# Substitutions in a nanobody designed against a bacterial DUF1573 domain-containing protein

Target sequence: MIHTNDKKQPPLRLHIFGKVEKFATISPKRVKLTGEAGKKIKGYVRIIPEKKYPFKLVEQKEGQGKNISYTIERVVAETGEEYLLTVKNLKQTKDRYFETITIKTDTMIQPEIKIRIYGNITEPK

Starting nanobody (both chains numbered sequentially): QVQLQESGGGLVAAGGSLRLSCAASGNDIIEYEMGWYRQAPGKERELVASISTFDRTKYADSVKGRFTISRDNAKNTVYLAMASLKPEDTAVYYCAAIEVVVRLGEKPPPNPKVYWGQGTQVTVSS

The predicted pose of the binder on its target:
């Protein structure tokens, strides 16, 4: 009886990313920085341009926002350009914050990539 | 400087299974291409399996379909699941971390730095 569990759609070859999302694989699109103030808190984002729209990141190799710093490194790979974004928390007291990292590309199709950062910094015990 | 410690080796009968673990400390494994290599007595060290920062895997032909490399970035640990083991798989197995990231605009060095574990013995008996 009923809809206990919807029949899982079989994996469809046409579906993993919609057209809007096929410019690059970005994992994750939002970074959560959670931890105690005073400890090292960082997160990582993997960025792979889609082959149909190859691009390079042209942002500075590092940057700093109000509550975070970040670096962008290229991952040496046989398959083309792959990037690792490392984001570090700079907040040294209890806080919750939102920031956005904007990274420039060398293509006019999508000249910027935005990565959202959520920080949840707790008091040390 | 990443440091690597393997575990999970031992003696196993042919056709059996074993799971190796490589615990990393000092740095996060997501920053490296991680790999398992092996060296049998009298032979050169050879690649068994590798996993890229982006989870793409490569396997030696001799182990395809039998071995699976995986990583758990949260536990900072890399695994090698070995199934359908053969006596030819007998070797010391080493975990490796290979520096593959470079700053934007810089050329990769010609000789990437590789960090090795101490190795763990796998012996497959007939």
């Amino acid at each position: 009886m009923i809809h206990t569990n919807d029949k899982k759609q079989p994996p469809l070859r046409l579906h993993i990313f919609g057209k809007v999302e096929k410019f690059a694989t970005i994992s994750p699109k939002r970074v959560k920085l959670t931890g105690e103030a005073g400890k090292k808190i960082k997160g990582y984002v993997r960025i792979i341009p889609e082959k149909k729209y190859p691009f390079k990141l042209v942002e500075q190799k590092e940057g700093q926002g109000k509550n975070i710093s970040y670096t962008i490194e290229r991952v040496v790979a046989e398959t083309g350009e792959e990037y690792l974004l490392t984001v570090k928390n700079l907040k040294q007291t209890k806080d919750r914050y939102f920031e956005t990292i904007t990274i420039k590309t060398d293509t006019m199709i999508q000249p910027e990539i935005k990565i959202r950062i959520y920080g949840n910094i707790t008091e040390p015990k | 400087q990443v440091q690597l410690q393997e575990s999970g080796g031992g003696l196993v009968a042919a056709g059996g299974s074993l799971r190796l673990s490589c615990a990393a400390s000092g740095n996060d494994i997501i920053e490296y291409e991680m790999g398992w290599y092996r060296q049998a007595p009298g032979k050169e060290r050879e690649l068994v399996a590798s996993i890229s920062t982006f989870d793409r895997t490569k396997y030696a032909d001799s182990v395809k379909g039998r071995f699976t490399i995986s990583r758990d970035n949260a536990k900072n640990t890399v695994y090698l699941a070995m199934a359908s083991l053969k006596p030819e798989d007998t070797a010391v197995y080493y975990c490796a971390a290979i520096e593959v990231v470079v700053r934007l605009g810089e050329k990769p060095p010609p000789n990437p730095k590789v960090y090795w574990g101490q190795g763990t013995q796998v012996t497959v008996s007939s």

All structures and outcomes below reflect a model's prediction of the interface, and none was measured in the laboratory.

## CDR3 and the neighbouring loops

The R103P variant was compared with the starting design, the initial lead, and its predicted binding was judged equivalent. In CDR3, Arg103 had rested against target Lys61 and formed a salt bridge with target Glu62, whereas proline only grazed Lys61. Binder Thr53 and Phe54 also lost contact with target Val75. The salt bridge therefore appeared dispensable, but the substitution was not carried forward.

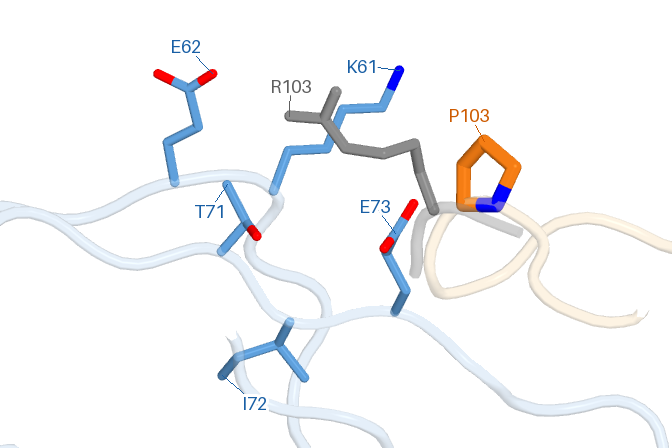
R103P near target Lys61, Glu62 and Glu73, with the old side chain in gray, the new one in orange and target residues in blue. Each close-up shows one of several predicted models, with close polar atoms joined by dashes; only those that persist from model to model count as bonds in the text.

The predicted affinity of the variant combining R56K, L104P and P108N sank far below that of the current lead. Binder Arg56 had paired with target Glu82, Pro108 had touched target Val76, and Leu104 had nestled among target Leu57, Lys61, Ile72 and Tyr83. The variant could not be placed reliably on the target. Proline lacks the reach of leucine and constrains the backbone, making L104P a plausible cause, although it was not tested alone.

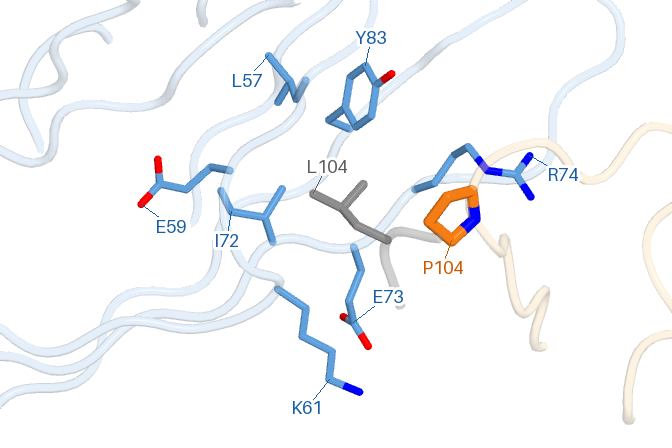
L104P, overlaid on the earlier pose, with target Leu57, Lys61, Ile72 and Tyr83.

Together, I30Y and R103H were predicted to make the binder adhere much less tightly. Ile30 in CDR1 had lain against target Tyr44, and binder Arg103 had reached target Lys61 and Glu62. No dependable binding geometry emerged. Since position 103 had tolerated proline, crowding by the larger Tyr30 was one possibility, but the histidine could not be excluded.

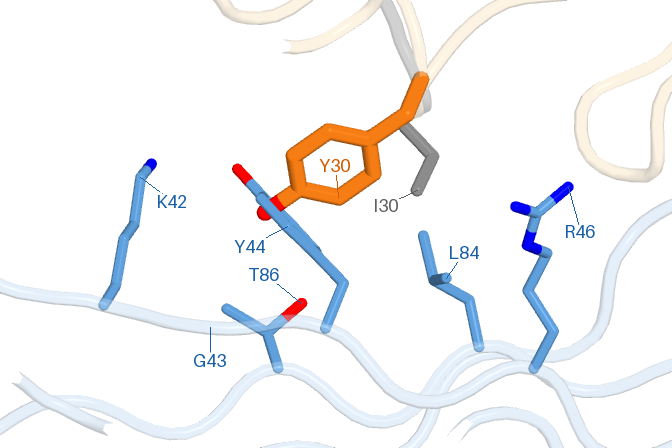
I30Y, overlaid on the earlier pose, with target Lys42, Tyr44, Arg46 and Leu84.

When F54H was evaluated, the result was a looser predicted binder than the current lead. Phe54 in CDR2 had covered a patch formed by target Arg46, Ile48, Val75 and Glu82, and with histidine the placement of the binder became uncertain. The smaller, more polar ring was presumably a poorer match for Ile48, Val75 and the aliphatic portions of the charged side chains.

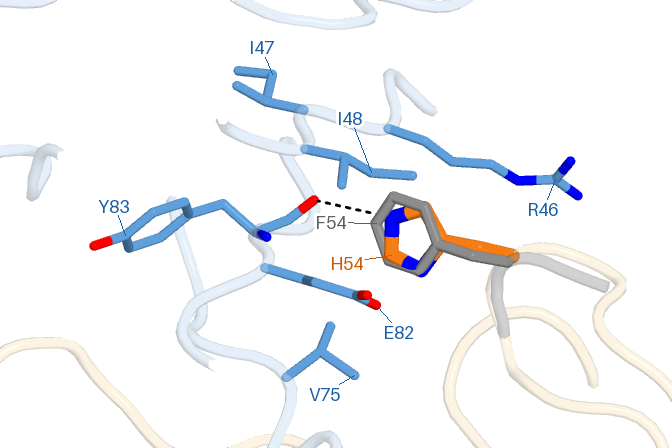
F54H with target Arg46, Ile48, Val75 and Glu82.

With R103Y and K107Y, the modelled hold on the target loosened greatly. Binder Arg103 had bridged to target Glu62, while binder Lys107 had made no consistent contact. The variant had no well-defined pose, so its contacts offered no explanation. Two added aromatic rings may have altered the conformation of CDR3.

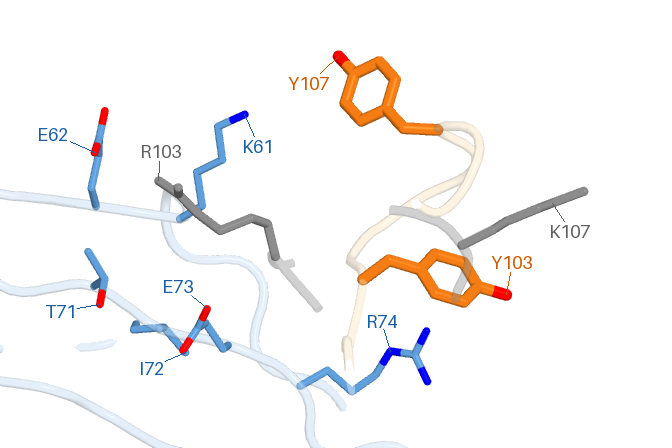
R103Y and K107Y, overlaid on the earlier pose, with target Lys61, Glu62, Glu73 and Arg74.

A variant carrying D28K, E31D and V102I was assessed next, and its predicted binding was judged far worse. Asp28 and Glu31 in CDR1 had each formed a salt bridge with target Lys42 and a hydrogen bond with target Tyr44. Binder Val102 had bonded backbone to backbone with target Arg74 and leaned on Arg74 and Val76. No trustworthy complex was obtained. A lysine at position 28 would be expected to repel Lys42, though the three effects could not be separated.

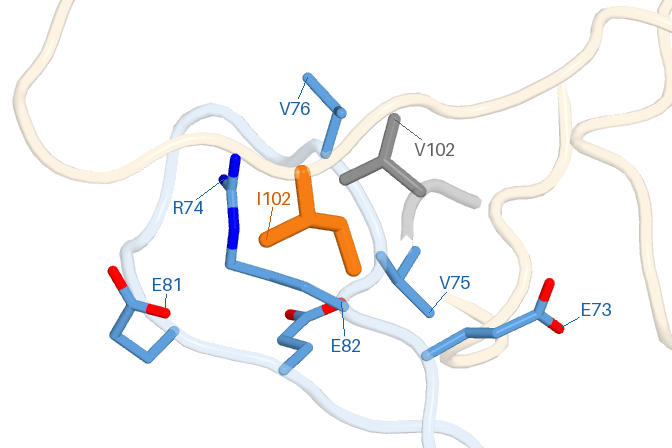
V102I, overlaid on the earlier pose, with target Glu73, Arg74, Val75 and Val76.

## The faces around target Tyr44 and Tyr83

The predicted affinity of the variant with E31L and R103K rose above that of the current lead. Binder Leu31 still lay against target Tyr44 but gave up the glutamate's hydrogen bond to it and the salt bridge with target Lys42. Binder Lys103 no longer engaged target Lys61 or Glu62 and merely brushed Glu73, and binder Thr53 lost contact with target Val75. These losses did not explain the gain. Leucine may have suited the tyrosine ring while binder Asp28 supplied the charge, but neither substitution was isolated. Both were carried forward.

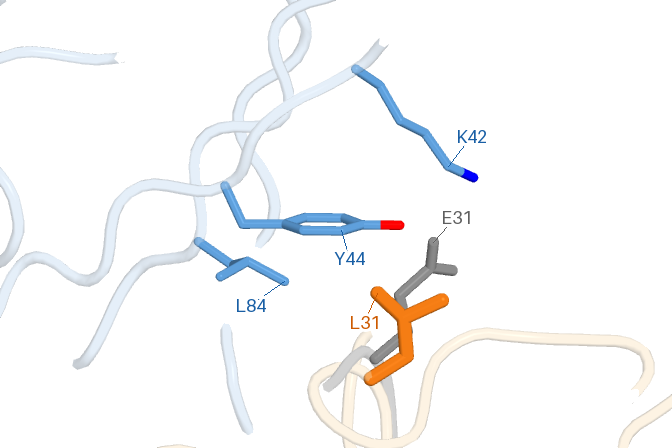
E31L with target Lys42, Tyr44 and Leu84.

L104I was predicted to make the binder stick to the target more tightly. In the current lead, binder Leu104 had contacted only target Lys61 and Tyr83, and isoleucine extended this to Ile72 and Glu73. Elsewhere, binder Phe54 gained contact with target Ile47, and binder Val100 with target Val75. With these particular CDR3 neighbours, the β-branched side chain seemed to seat the loop more closely. This variant became the current lead.

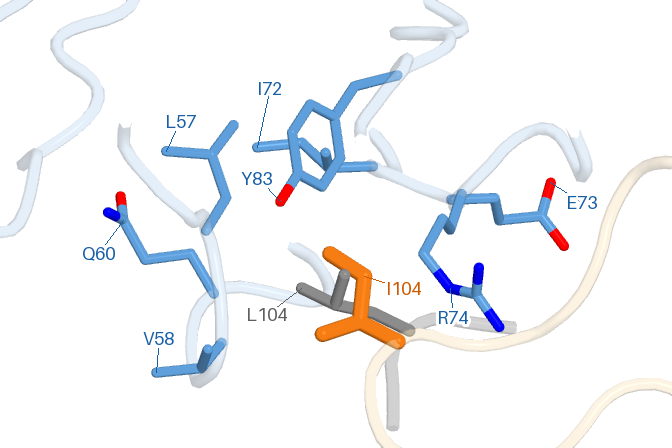
L104I with target Leu57, Ile72, Glu73 and Tyr83.

Evaluation of I30D with F54Y gave a much looser predicted binder than the current lead. Binder Ile30 had lain across target Tyr44 and Arg46, and binder Phe54 had occupied the patch around target Ile48 and Val75. The variant's position on the target was unresolved. Both substitutions added polar groups at sites of nonpolar packing, where shedding water could be costly, and either might have been responsible.

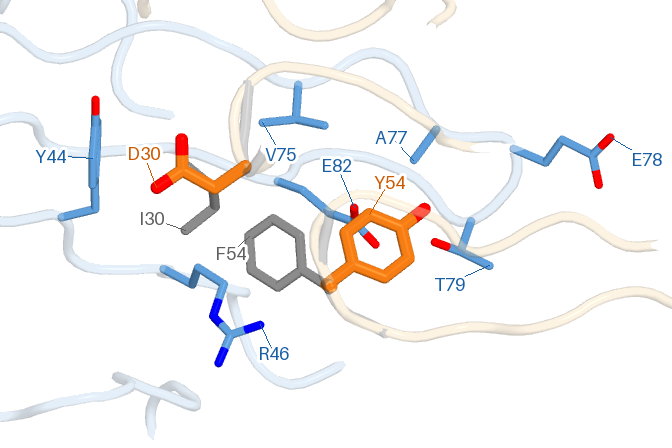
F54Y and I30D, overlaid on the earlier pose, with target Tyr44, Arg46, Val75 and Glu82.

## The target strands bearing Arg74, Arg46 and Lys42

With D55Q and V102N, the computed grip on the target weakened sharply. Asp55 in CDR2 had formed a salt bridge with target Arg46, which the neutral glutamine scarcely reached. Binder Asn102 kept the backbone hydrogen bond with target Arg74 but lost valine's packing against Arg74 and Val76. Binder Thr53 also lost its backbone hydrogen bond to Arg46, and binder Phe54 its contact with target Ile47. Both CDR2 and CDR3 were thus affected, and the loss could not be assigned to one substitution.

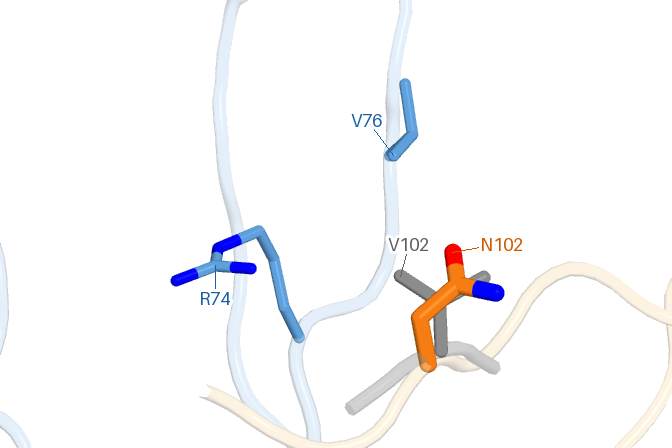
V102N with target Arg74 and Val76.

V102T alone was compared with the current lead, and its predicted binding was judged far worse. Threonine retained the backbone bond with target Arg74 and added a further hydrogen bond to that residue, but valine's packing against target Arg74 and Val76 disappeared. Binder Thr53, Phe54 and Val100 lost their links to target Arg46, Ile47 and Val75, respectively. In this background, exchanging a methyl group for a hydroxyl apparently cost more than the new bond returned.

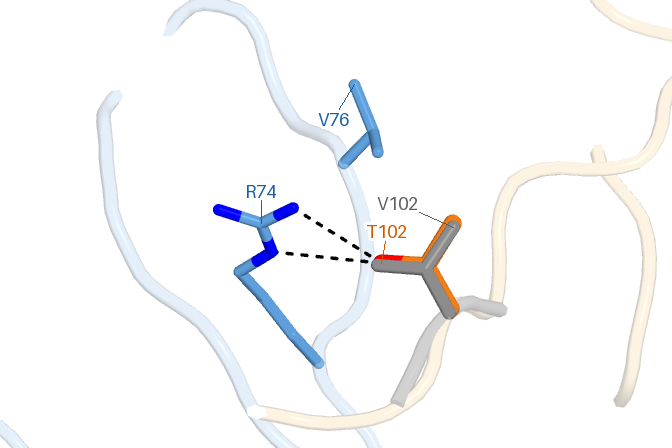
V102T with target Arg74 and Val76.

The computed affinity of the D28M variant fell far below that of the current lead. Binder Asp28 had provided a salt bridge with target Lys42, together with a hydrogen bond and packing at target Tyr44. Methionine made only marginal contact with Tyr44, and binder Phe54 lost target Ile47. With leucine now at position 31, Asp28 had been the remaining charged partner of Lys42, which probably made its carboxylate hard to spare.

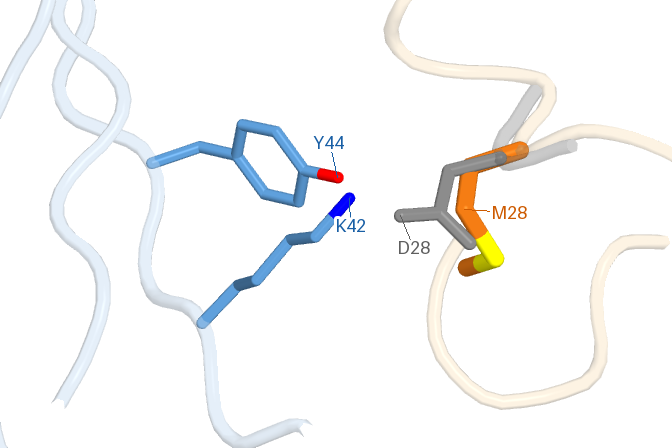
D28M with target Lys42 and Tyr44.

In combination, D28E, I30L and F54M were expected to leave the binder far less firmly attached. Binder Glu28 reproduced the aspartate's interactions with target Lys42 and Tyr44. Binder Leu30 kept Tyr44 but lost target Arg46, and binder Met54 kept target Arg46 and Ile48 but lost Ile47, Val75 and Glu82. The contacts pointed toward reduced packing, particularly where a flexible chain replaced the broad ring, although no substitution was tested separately.

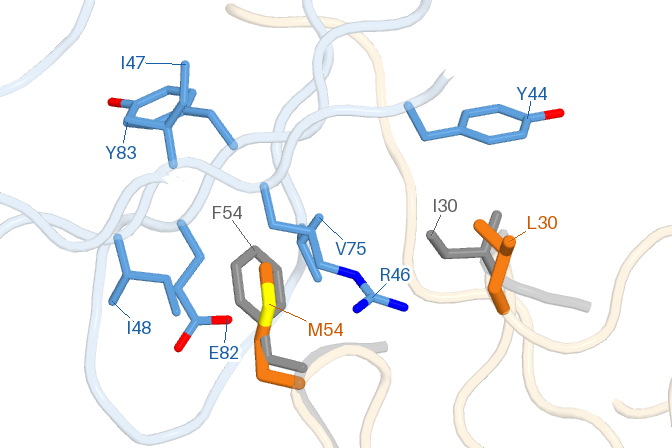
F54M and I30L with target Tyr44, Arg46, Ile48, Val75 and Glu82.

## Binder position 53 and the CDR3 contact segment

The variant with T53S and I104L was evaluated as a looser predicted binder than the current lead. Ser53 in CDR2 preserved threonine's backbone hydrogen bond to target Arg46. Binder Leu104 kept target Lys61, Ile72 and Tyr83 and exchanged Glu73 for Arg74, while binder Val102 lost its packing against target Arg74 and Val76. This suggested that positions 102 and 104 influenced each other's fit, though the serine may also have contributed.

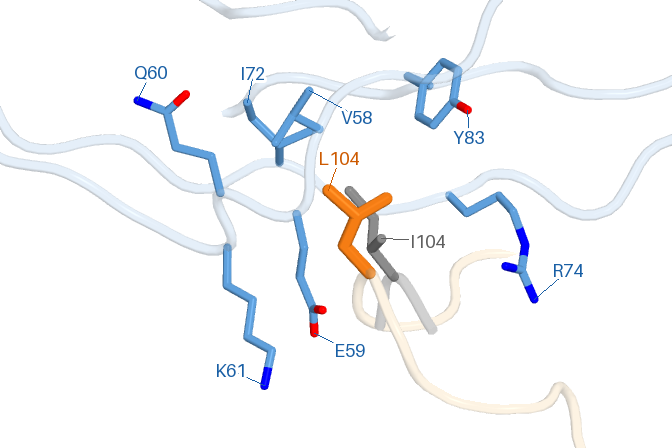
I104L with target Lys61, Ile72, Arg74 and Tyr83.

With V102L and I104L, the predicted hold on the target slackened considerably. Binder Leu102 maintained the backbone bond with target Arg74 and the contact with Val76, but no longer packed against Arg74. Binder Leu104 added Arg74 to the contacts isoleucine had made, and binder Phe54 lost target Ile47. These modest changes did not account for so large a decline. Position 102 may have favored a compact, β-branched residue, as strand-like backbones often do.

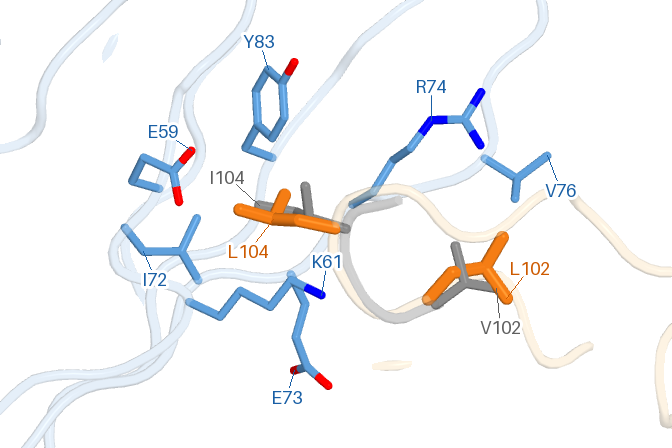
I104L and V102L with target Lys61, Ile72, Arg74, Val76 and Tyr83.

T53S was assessed on its own, and its predicted binding was judged worse. The backbone hydrogen bond to target Arg46 persisted, and the only contact lost was between binder Phe54 and target Ile47. Threonine's methyl group may have helped to position the adjacent ring. The result also showed that T53S could have accounted for the decline seen when it accompanied I104L.

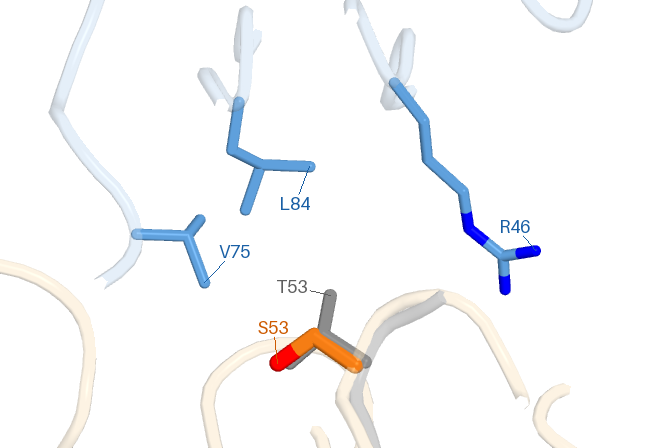
T53S with target Arg46, Val75 and Leu84.

The modelled affinity of the variant combining V101L, V102T and I104L climbed above that of the current lead. Binder Val101 had touched only target Glu73, whereas leucine also reached Arg74 and Leu84. Binder Thr102 again traded packing for an extra hydrogen bond to Arg74. Binder Leu104 gave up Glu73, added target Leu57 and Arg74, and formed a backbone-to-backbone hydrogen bond with target Ile72. Binder Ile30 and Thr53 gained target Leu84, and binder Phe54 exchanged target Ile47 for Tyr83. Binder Val100 and Pro108 both released target Val76.

The loop thus appeared to have settled differently, away from Val76 and toward Ile72 and Leu84, which could explain why Thr102 was now tolerated. V101L was the only previously untried substitution, but it was never examined alone, so the gain belonged to the combination. All three were carried forward.

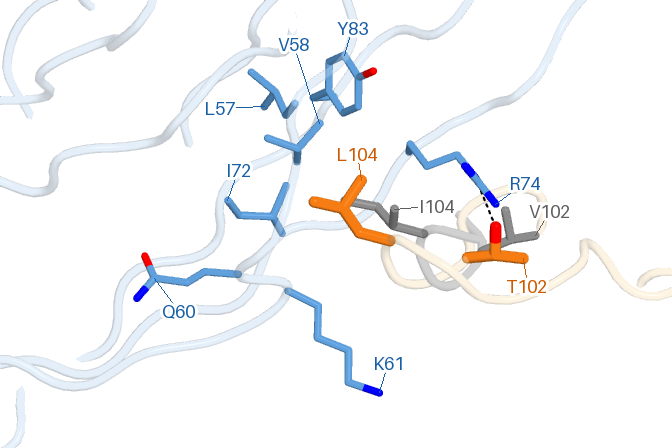
I104L and V102T with target Leu57, Lys61, Ile72, Arg74 and Tyr83.

E106S was predicted to leave the binder sticking to the target about as well as before. Glu106 in CDR3 had formed a salt bridge with target Lys61 and a backbone hydrogen bond to target Arg74, and serine kept only the latter. The charge pair evidently added little, perhaps because water competed for it. The substitution was not adopted.

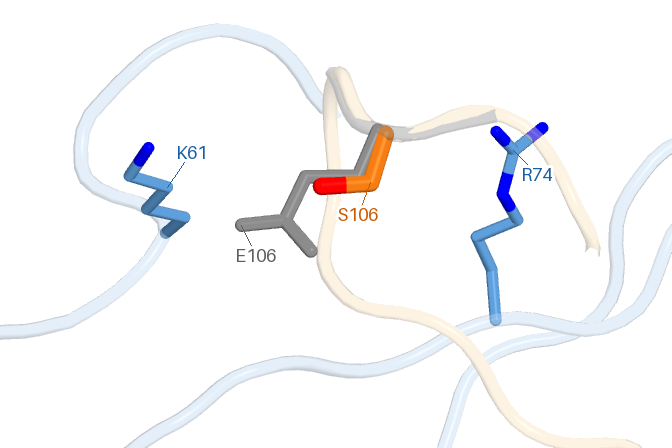
E106S with target Lys61 and Arg74.

## The complete interface

The best design carried E31L, V101L, V102T and R103K, with position 104 returned to its original leucine. Its interface was modelled with confidence, and its predicted binding was far better than that of the starting design.

Final sequence: QVQLQESGGGLVAAGGSLRLSCAASGNDIILYEMGWYRQAPGKERELVASISTFDRTKYADSVKGRFTISRDNAKNTVYLAMASLKPEDTAVYYCAAIEVLTKLGEKPPPNPKVYWGQGTQVTVSS

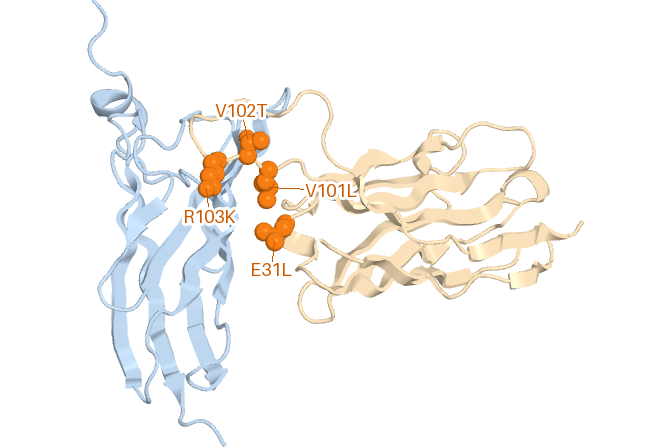
The whole final complex, with the target in pale blue, the binder in pale orange and side chains that differ from the start as orange spheres.

In CDR1, the predictions favored a carboxylate at position 28 facing target Lys42 and Tyr44, with aliphatic residues at 30 and 31 against the tyrosine ring. In CDR2, they favored threonine over serine at 53 and phenylalanine at 54 on the patch around target Ile48 and Val75. Binder Asp55 and Arg56 remained paired with target Arg46 and Glu82, although neither was varied alone.

In CDR3, they favored backbone hydrogen bonds with target Arg74 and Ile72, supported by a small β-branched residue at 102 and a branched aliphatic residue at 104 near target Tyr83. These choices were interdependent: isoleucine suited 104 beside Val101 and Val102, whereas Thr102 was favored only together with Leu101 and Leu104. The salt bridges from binder positions 31, 103 and 106 appeared expendable.

The predictions argued against removing the charge at binder position 28, making position 54 smaller or more polar, and introducing threonine at 102 without changing its neighbours. Tyrosine or aspartate at 30, aromatic residues at 103 and proline at 104 also warranted caution, though each was seen only in combinations.